Student: The target is an Asp23/Gls24 family envelope stress response protein from Rhodococcus.
Target sequence: MTTPAEPAELAAAAALQVPGVAELHGGAFGEVATYLPGRRVTGIRLGADTCAVHLVVEYPADLYAVAAAVRDRLRPLVGVPVDVTIEDLRTPSPDGEHPTSEVTQ
Starting nanobody, numbered straight along the chain: QVQLVESGGGLVRPGGSLRLSCAASGSISSFGSIGWYRQAPGKQRELVARITSVGITFYADSVKGRFTISRDNAKNAVYLQMNSLKPEDTAVYYCNAWTLDDSEKQYWGQGTQVTVSS

A model of the two together, with the target as the first chain:
């Protein structure tokens, strides 16, 4: 059997495909990661008994629904409980603002 | 209610091979993963290998290239082929399974002894 992509890499790719996930988040100090030879997978910490996943989620979103979808998508890939943390929200770029009323003086 | 039963342990000389089997009382397709942990005297239990419901495998660095985990849904069993055995592989080997659903339940077998000695 050839060596497949590492499980943490598969998990990261799957998490990014869930609607509402903007990106993965490595924690305030980059502490949430899985280290592989010569590289790392940010936002996934895959342990023996749990898989931690840290996200940035699009705003507005149903945060519970996004987290649940990530857990469901990842559980069959990693085979252990998945603990999802949402670190931040990403807002869309603002469309043009309504002009303020003209001020006369 | 799920029971996991290991078999295939024993005494083997260094360089030898053993094949462990884990049989479940229910269908193994209901588990998110099945794997093997081991515990040597005075040490913490450690993951050896795990295979998920979709066939993704995990191995401890100390066993990569020597051990192979496989899953046979038709025979309702998970196997651990252990080649090139070393004295440091001596331990009790436990089958472990996590449920596929969100109950986060896990199950353990009773363990089977593997002894690698001259």
């Amino acid at each position: 059997m050839t060596t497949p992509a590492e499980p943490a890499e598969l998990a990261a790719a799957a998490a990014l495909q869930v609607p509402g996930v903007a990106e993965l988040h490595g924690g305030a100090f980059g502490e949430v990661a899985t280290y592989l030879p010569g590289r790392r997978v940010t936002g996934i910490r895959l342990g023996a008994d749990t898989c931690a996943v840290h996200l940035v989620v699009e705003y507005p979103a149903d945060l519970y629904a996004v987290a649940a979808a990530v857990r469901d998508r990842l559980r069959p890939l990693v085979g252990v409980p998945v603990d999802v943390t949402i670190e931040d929200l990403r807002t869309p770029s603002p469309d043009g603002e309504h002009p303020t009323s003209e001020v006369t003086q | 209610q799920v029971q996991l039963v290991e078999s295939g342990g024993g005494l083997v000389r260094p360089g030898g091979s053993l094949r462990l089997s884990c049989a479940a009382s229910g269908s193994i397709s209901s588990f998110g993963s099945i794997g093997w942990y081991r515990q040597a005297p005075g040490k913490q239990r450690e993951l050896v290998a795990r295979i998920t419901s979709v066939g993704i495998t995990f191995y401890a660095d100390s066993v990569k290239g020597r051990f192979t985990i496989s899953r046979d849904n038709a025979k309702n069993a998970v196997y651990l082929q252990m080649n090139s055995l070393k004295p440091e592989d001596t331990a009790v080997y436990y089958c472990n399974a996590w449920t596929l659903d969100d109950s986060e339940k896990q199950y353990w077998g009773q363990g089977t002894q593997v002894t690698v000695s001259s």
Both the structures and the verdicts on binding here are computed, not measured at the bench.

Student: Start with three replacements made together: arginine 50 to glycine and isoleucine 56 to valine in CDR2, and aspartate 102 to asparagine in CDR3. What happens to binding in this variant?

Tutor: It likely goes down, and by a lot. In the parent sequence, the Arg50 side chain hydrogen-bonds to the backbone of the target's Ala48 and rests against Val80. Ile56 sits against Pro7, Leu10 and Leu77, while Asp102 only grazes Arg75. For the variant, the prediction settles on no dependable arrangement, so there are no new contacts to read. Glycine has no side chain to replace arginine's hydrogen bond, which may matter most, but the trio isn't separated. The parent sequence stays as it was.

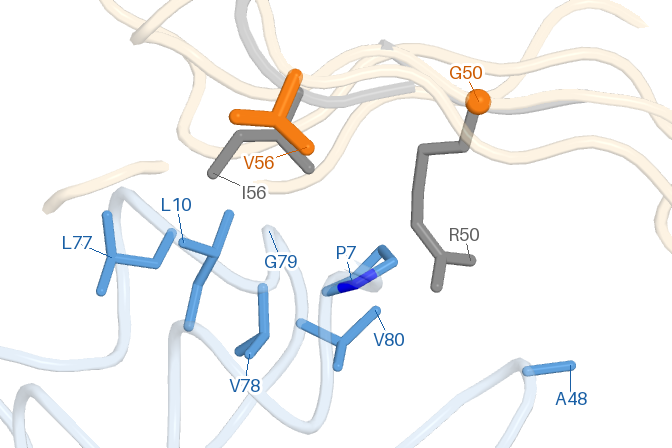
Arginine 50 to glycine and isoleucine 56 to valine, laid onto the earlier pose, with old side chains gray, new ones orange and target residues, including Pro7, Ala48 and Val80, blue. In every panel, a dashed line is a polar contact in that particular model; the description keeps to bonds found in a majority of the models.

Student: Quick question: does changing valine 54 to tryptophan, isoleucine 56 to methionine and tryptophan 98 to leucine make the binder bind the target better?

Tutor: No, it is predicted to bind far worse. Val54 and Ile56, both in CDR2, cover a greasy patch: Val54 touches Pro76 and Leu77, and Ile56 touches Pro7, Leu10 and Leu77. Trp98, in CDR3, lies against Asp49, Val80 and Pro81. All the newcomers are nonpolar too, so greasiness alone isn't enough; size and shape may be the trouble. The modelled complex is too uncertain to show which replacement does the damage, and none is kept.

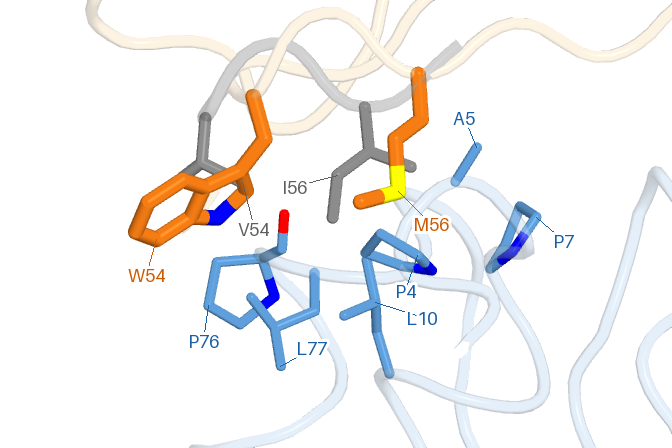
Valine 54 to tryptophan and isoleucine 56 to methionine, near Pro7, Leu10, Pro76 and Leu77 of the target.

Student: Now a single replacement in CDR3, aspartate 101 to tryptophan. Asp101 sits at the rim, just brushing the target's Arg75. Does it hurt the binder's binding?

Tutor: Yes, it is expected to hurt binding badly. The contacts don't really explain so large a drop, because Asp101 does little in the parent sequence and the variant's pose can't be trusted. One possible reason is charge: aspartate is negative and Arg75 positive, and tryptophan gives that up. The aspartate stays.

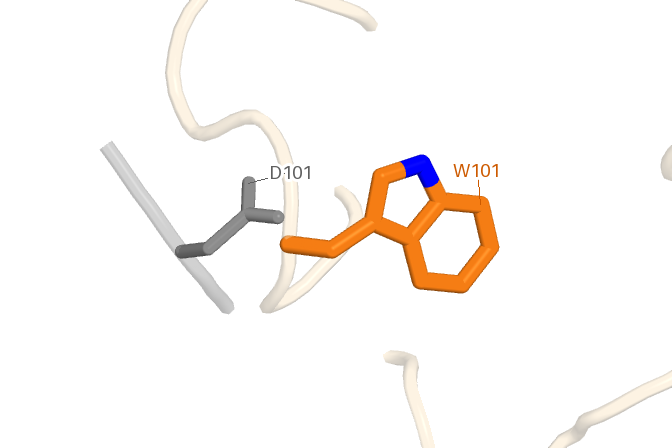
Aspartate 101 to tryptophan, laid onto the earlier pose, with no target residue close enough to be drawn.

Student: Describe how the tryptophan 98 to tyrosine variant binds the target compared with the parent sequence.

Tutor: It is predicted to bind much more weakly. Trp98 spreads over Asp49, Val80 and Pro81, in a loop region of the target. Tyrosine is aromatic as well, but smaller and more polar, so it may cover those nonpolar neighbours less well. No reliable pose emerges to confirm that. Trp98 remains.

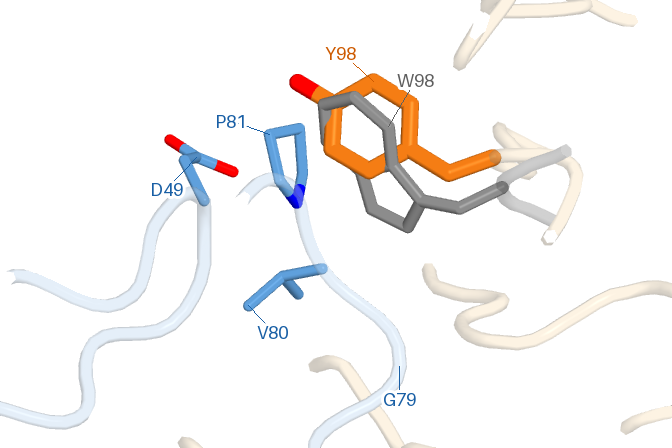
Tryptophan 98 to tyrosine, beside Asp49, Gly79, Val80 and Pro81 of the target.

Student: Over to CDR1: glycine 32 to lysine. Gly32 only skims Pro76 and Gly79. Is the replacement harmful or helpful?

Tutor: Helpful, apparently: the prediction is for better binding. Lys32 now lies against Pro76, where glycine had no side chain to offer. Around it, Arg50 and Leu100 pick up contact with Gly79, and Leu100 also reaches Val80. In exchange, Thr52 lets go of Leu77 and Val78, and Trp98 of Asp49. The likely gain is simply a side chain filling space glycine left open. Lys32 is carried forward into the new parent sequence.

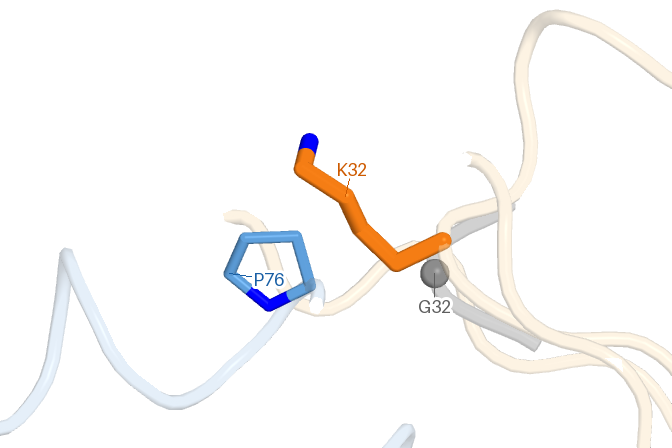
Glycine 32 to lysine, next to Pro76 of the target.

Student: On that Lys32 parent, take three CDR3 replacements: tryptophan 98 to arginine, glutamate 104 to alanine and lysine 105 to glycine. Is the binder improved by them?

Tutor: It appears not; binding is predicted to worsen greatly. In this parent, Trp98 touches Pro81, and Glu104 forms a salt bridge with Arg75 while also touching Pro81. Lys105 has no lasting contact with the target. Alanine can't carry glutamate's charge, so losing that salt bridge is a plausible part of the cost. Still, the changes came together and the pose is unreliable, so the blame can't be divided. All three are dropped.

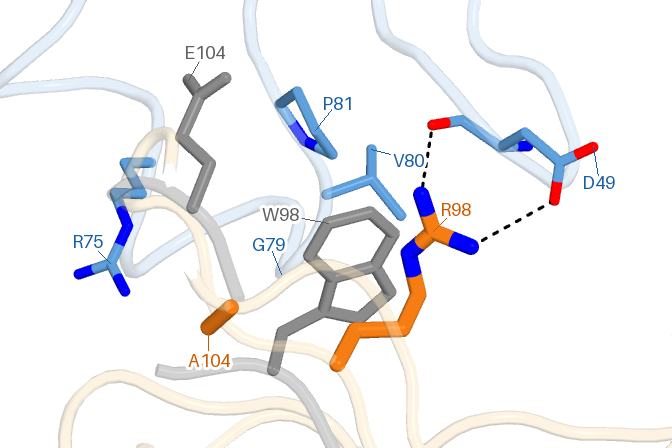
Tryptophan 98 to arginine and glutamate 104 to alanine, near Asp49, Arg75, Val80 and Pro81 of the target.

Student: What happens to binding in the variant with phenylalanine 58 to isoleucine in CDR2, plus threonine 99 to proline and glutamate 104 to alanine in CDR3?

Tutor: It likely goes down, again steeply. Phe58 touches Pro7, Leu46 and Val78, Glu104 holds its salt bridge with Arg75, and Thr99 makes no steady contact. Removing glutamate's charge is once more a candidate cause, but proline's stiffness could also disturb the loop. With no trustworthy pose, the data don't choose between them. The parent sequence is unchanged.

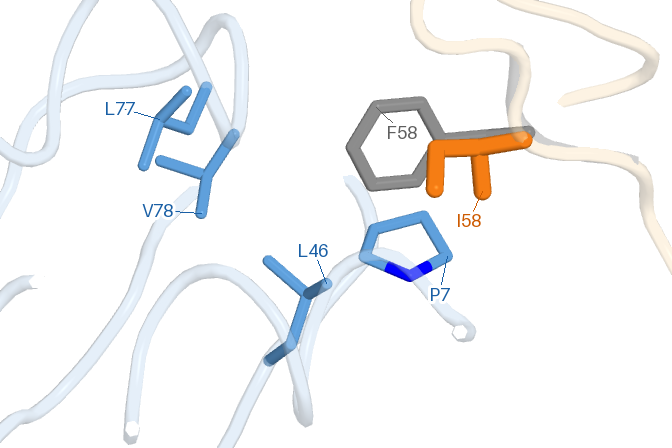
Phenylalanine 58 to isoleucine, laid onto the earlier pose, near Pro7, Leu46, Leu77 and Val78 of the target.

Student: Staying at that position, does phenylalanine 58 to tryptophan, alone, make the binder bind the target better?

Tutor: No, it is predicted to bind far worse. Phe58 already sits against Pro7, Leu46 and Val78. Tryptophan keeps the aromatic, nonpolar character but is larger, so the likeliest objection is bulk. The model offers no confident view of where the bigger ring would go. Phe58 stays.

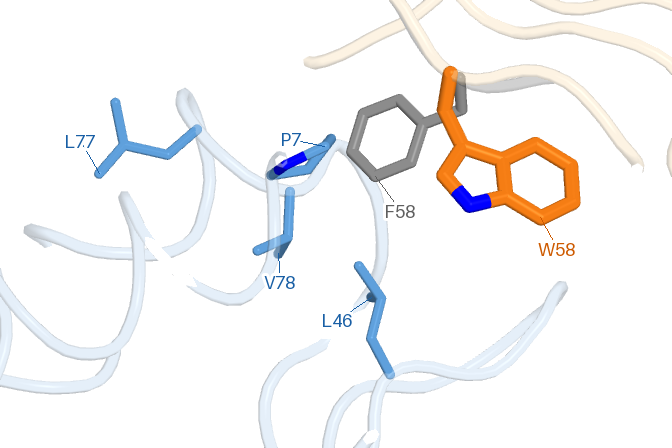
Phenylalanine 58 to tryptophan, laid onto the earlier pose, near Pro7, Leu46, Leu77 and Val78 of the target.

Student: Does aspartate 101 to serine hurt the binder's binding? It is a much smaller change than tryptophan was.

Tutor: Yes, it is expected to hurt binding severely. Asp101's faint touch on Arg75 disappears, and serine makes no steady contact of its own. That is too little to account for the size of the fall. Serine, like tryptophan, lacks aspartate's negative charge, so charge near Arg75 remains a reasonable but unproven explanation. The aspartate is kept.

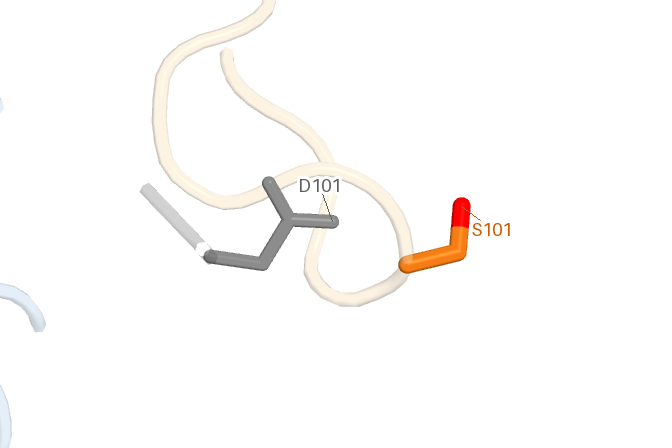
Aspartate 101 to serine, with the old binder laid onto the new pose and no target residue close enough to be drawn.

Student: Back to CDR1. Describe how lysine 32 to valine binds compared with the parent sequence.

Tutor: It is predicted to bind more tightly. Lysine's contact with Pro76 gives way to valine's contact with Gly79. Leu100 meanwhile loses its touch on Gly79, Val80 and Pro81, so the contacts alone don't plainly show a gain. A possible reason is that valine is nonpolar and compact, with no charge to bury at this surface. Val32 replaces Lys32 in the parent sequence.

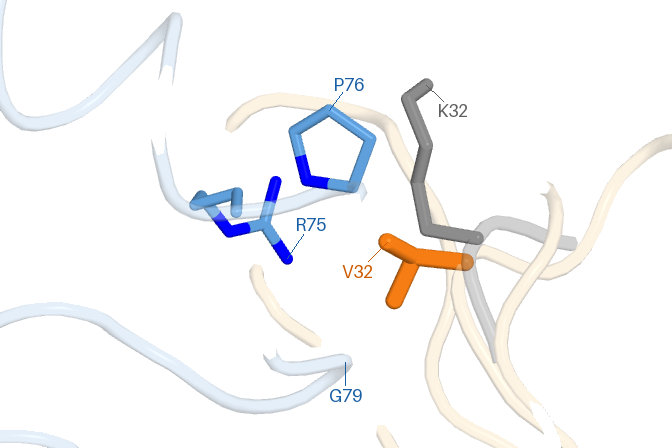
Lysine 32 to valine, near Arg75, Pro76 and Gly79 of the target.

Student: With Val32 in place, is tryptophan 98 to arginine, by itself, harmful or helpful?

Tutor: Harmful, apparently, with a large predicted loss. Trp98 rests on Val80 and Pro81 in this parent, and arginine swaps a broad nonpolar surface for a charged chain. That probably costs contact with those residues, though the variant's pose is too unsure to show it. Trp98 stays for now.

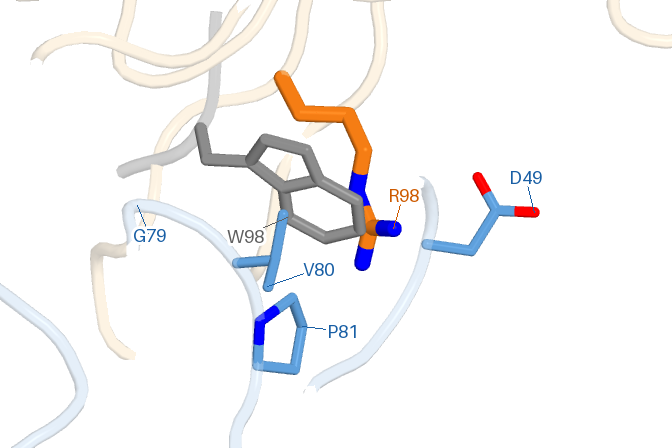
Tryptophan 98 to arginine, near Asp49, Gly79, Val80 and Pro81 of the target.

Student: Is this binder improved by phenylalanine 58 to isoleucine, now on its own?

Tutor: It appears not; predicted binding hardly changes. Isoleucine keeps the contacts with Pro7 and Val78 but loses Leu46, while Thr52 regains Leu77. Both side chains are nonpolar, which probably explains the tolerance. It also suggests that the earlier failure of the trio with isoleucine 58 owed more to its companions, although that test was made with Lys32 present. Phe58 is retained.

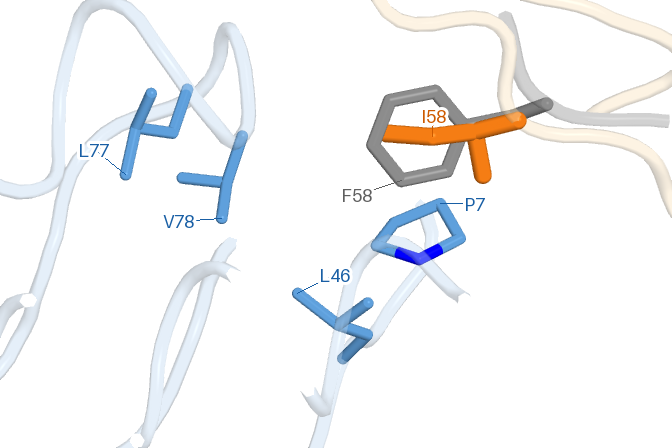
Phenylalanine 58 to isoleucine, near Pro7, Leu46, Leu77 and Val78 of the target.

Student: What happens to binding when tryptophan 98 to arginine comes with two more CDR3 replacements, threonine 99 to aspartate and serine 103 to aspartate?

Tutor: It likely goes up. Arg98 forms a salt bridge with Asp49 and still touches Val80. Asp103, where serine had no steady contact, forms a salt bridge with Arg75 and also touches Pro81. Residue 99 keeps its backbone hydrogen bond to Arg75. Glu104 loses its own salt bridge with Arg75, so Asp103 seems to take over that role. Opposite charges now meet at both ends of the loop's contact. Arginine 98 alone was predicted to be harmful, so its companions matter, though nothing here separates Asp99 from Asp103. All three join the parent sequence.

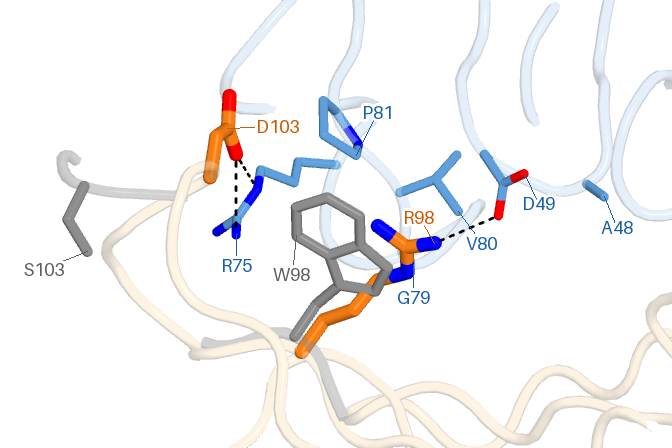
Tryptophan 98 to arginine and serine 103 to aspartate, near Asp49, Arg75, Val80 and Pro81 of the target.

Student: From that parent, does combining serine 33 to arginine in CDR1 with arginine 50 to leucine and phenylalanine 58 to proline in CDR2 make the binder bind better?

Tutor: No, it is predicted to bind far worse. Ser33 and Arg50 use their side chains to hydrogen-bond to the backbones of Gly79 and Ala48, and Phe58 covers Pro7 and Leu46. Leucine can't form a side-chain hydrogen bond, so that loss probably contributes. No stable picture of the variant emerges, and the three effects can't be told apart. None is adopted.

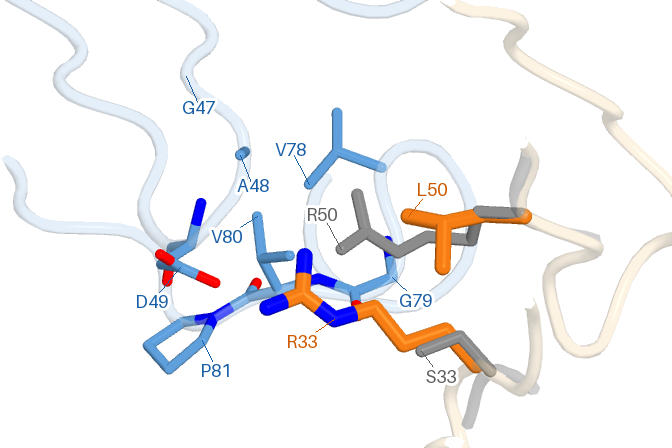
Serine 33 to arginine and arginine 50 to leucine, laid onto the earlier pose, near Ala48, Asp49, Gly79 and Val80 of the target.

Student: Does serine 33 to tyrosine alone hurt the binder's binding?

Tutor: Yes, it is expected to hurt binding heavily. Ser33 both hydrogen-bonds to Gly79's backbone and lies against that residue. Tyrosine also has a hydroxyl, but on a much larger side chain, so crowding is the likely problem. The pose is too uncertain to check. Ser33 stays.

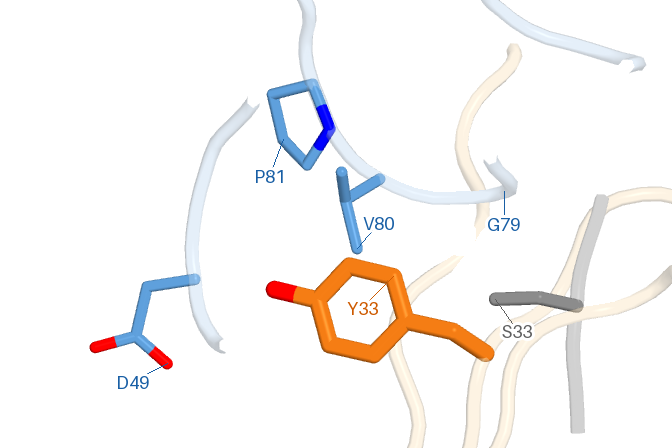
Serine 33 to tyrosine, near Asp49, Gly79, Val80 and Pro81 of the target.

Student: Describe how a variant with valine 32 to leucine, leucine 100 to serine and aspartate 101 to tryptophan binds compared with the parent sequence.

Tutor: It is predicted to bind more weakly, a plain loss rather than a collapse. Leu32 keeps Arg75 and Gly79 and adds Val80. Ser100 keeps the backbone hydrogen bond to Arg75, and Trp101 still only grazes that residue. Arg50 and Thr52 even gain contacts, but Asp99 loses its backbone hydrogen bond to Arg75. That loss may contribute, though no single replacement can be blamed. The parent sequence stands.

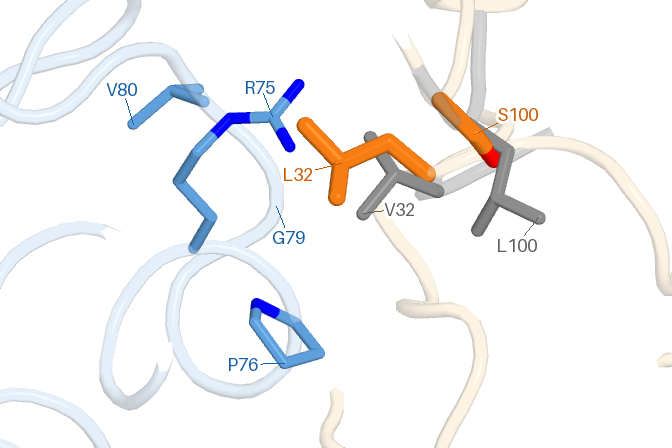
Valine 32 to leucine and leucine 100 to serine, near Arg75, Pro76, Gly79 and Val80 of the target.

Student: Is aspartate 101 to glutamate harmful or helpful?

Tutor: Neither, apparently; predicted binding is about the same. Glutamate brushes Arg75 just as aspartate does, and it keeps the negative charge, which fits the idea that charge matters here. Asp101 is retained.

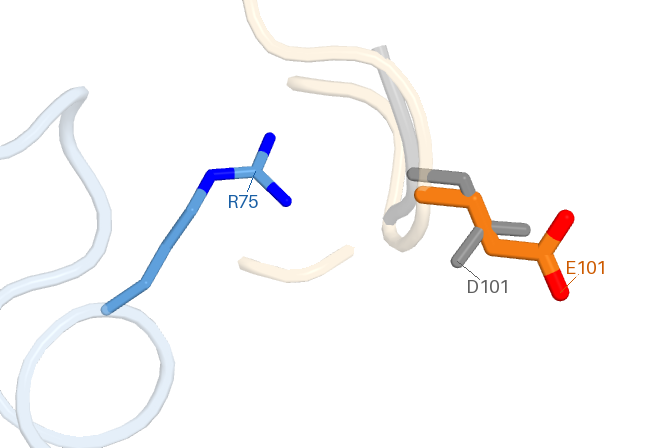
Aspartate 101 to glutamate, near Arg75 of the target.

Student: Which design ends up as the overall best?

Tutor: The one carrying Val32, Arg98, Asp99 and Asp103, predicted to bind far better than the starting nanobody.
Final sequence: QVQLVESGGGLVRPGGSLRLSCAASGSISSFVSIGWYRQAPGKQRELVARITSVGITFYADSVKGRFTISRDNAKNAVYLQMNSLKPEDTAVYYCNARDLDDDEKQYWGQGTQVTVSS

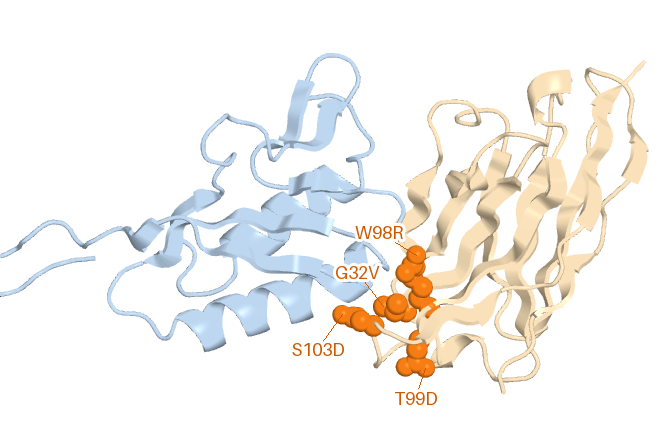
The whole final complex, with the target pale blue, the binder pale orange and the side chains that differ from the start shown as orange spheres.

Student: So what does this target want from a binder?

Tutor: The predictions favor a nonpolar CDR2 surface, with polar and charged anchors around it. Val54, Ile56 and Phe58 cover the patch formed by Pro7, Leu10, Leu46, Pro76 and Leu77. At 58, isoleucine is tolerated but tryptophan is not; substitutes at 54 and 56 were tried only in failing groups, so their limits are less clear.

Position 33 calls for a small side chain that can hydrogen-bond to Gly79's backbone, so avoid bulk there. Arg50 does the same for Ala48's backbone and looks worth keeping, though it was only ever replaced alongside other residues. At 32, a side chain is favored over none, and compact, nonpolar valine over lysine; leucine remains unsettled.

In CDR3, match charges. The target's Arg75 favors acidic neighbours: Asp103 forms a salt bridge, and position 101 accepts aspartate or glutamate but not serine or, less cleanly tested, tryptophan in the later parent. Arginine at 98 can pair with Asp49, but the predictions favor it only together with the aspartates at 99 and 103. Without them, keep tryptophan at 98, and avoid swapping it for tyrosine or a lone arginine.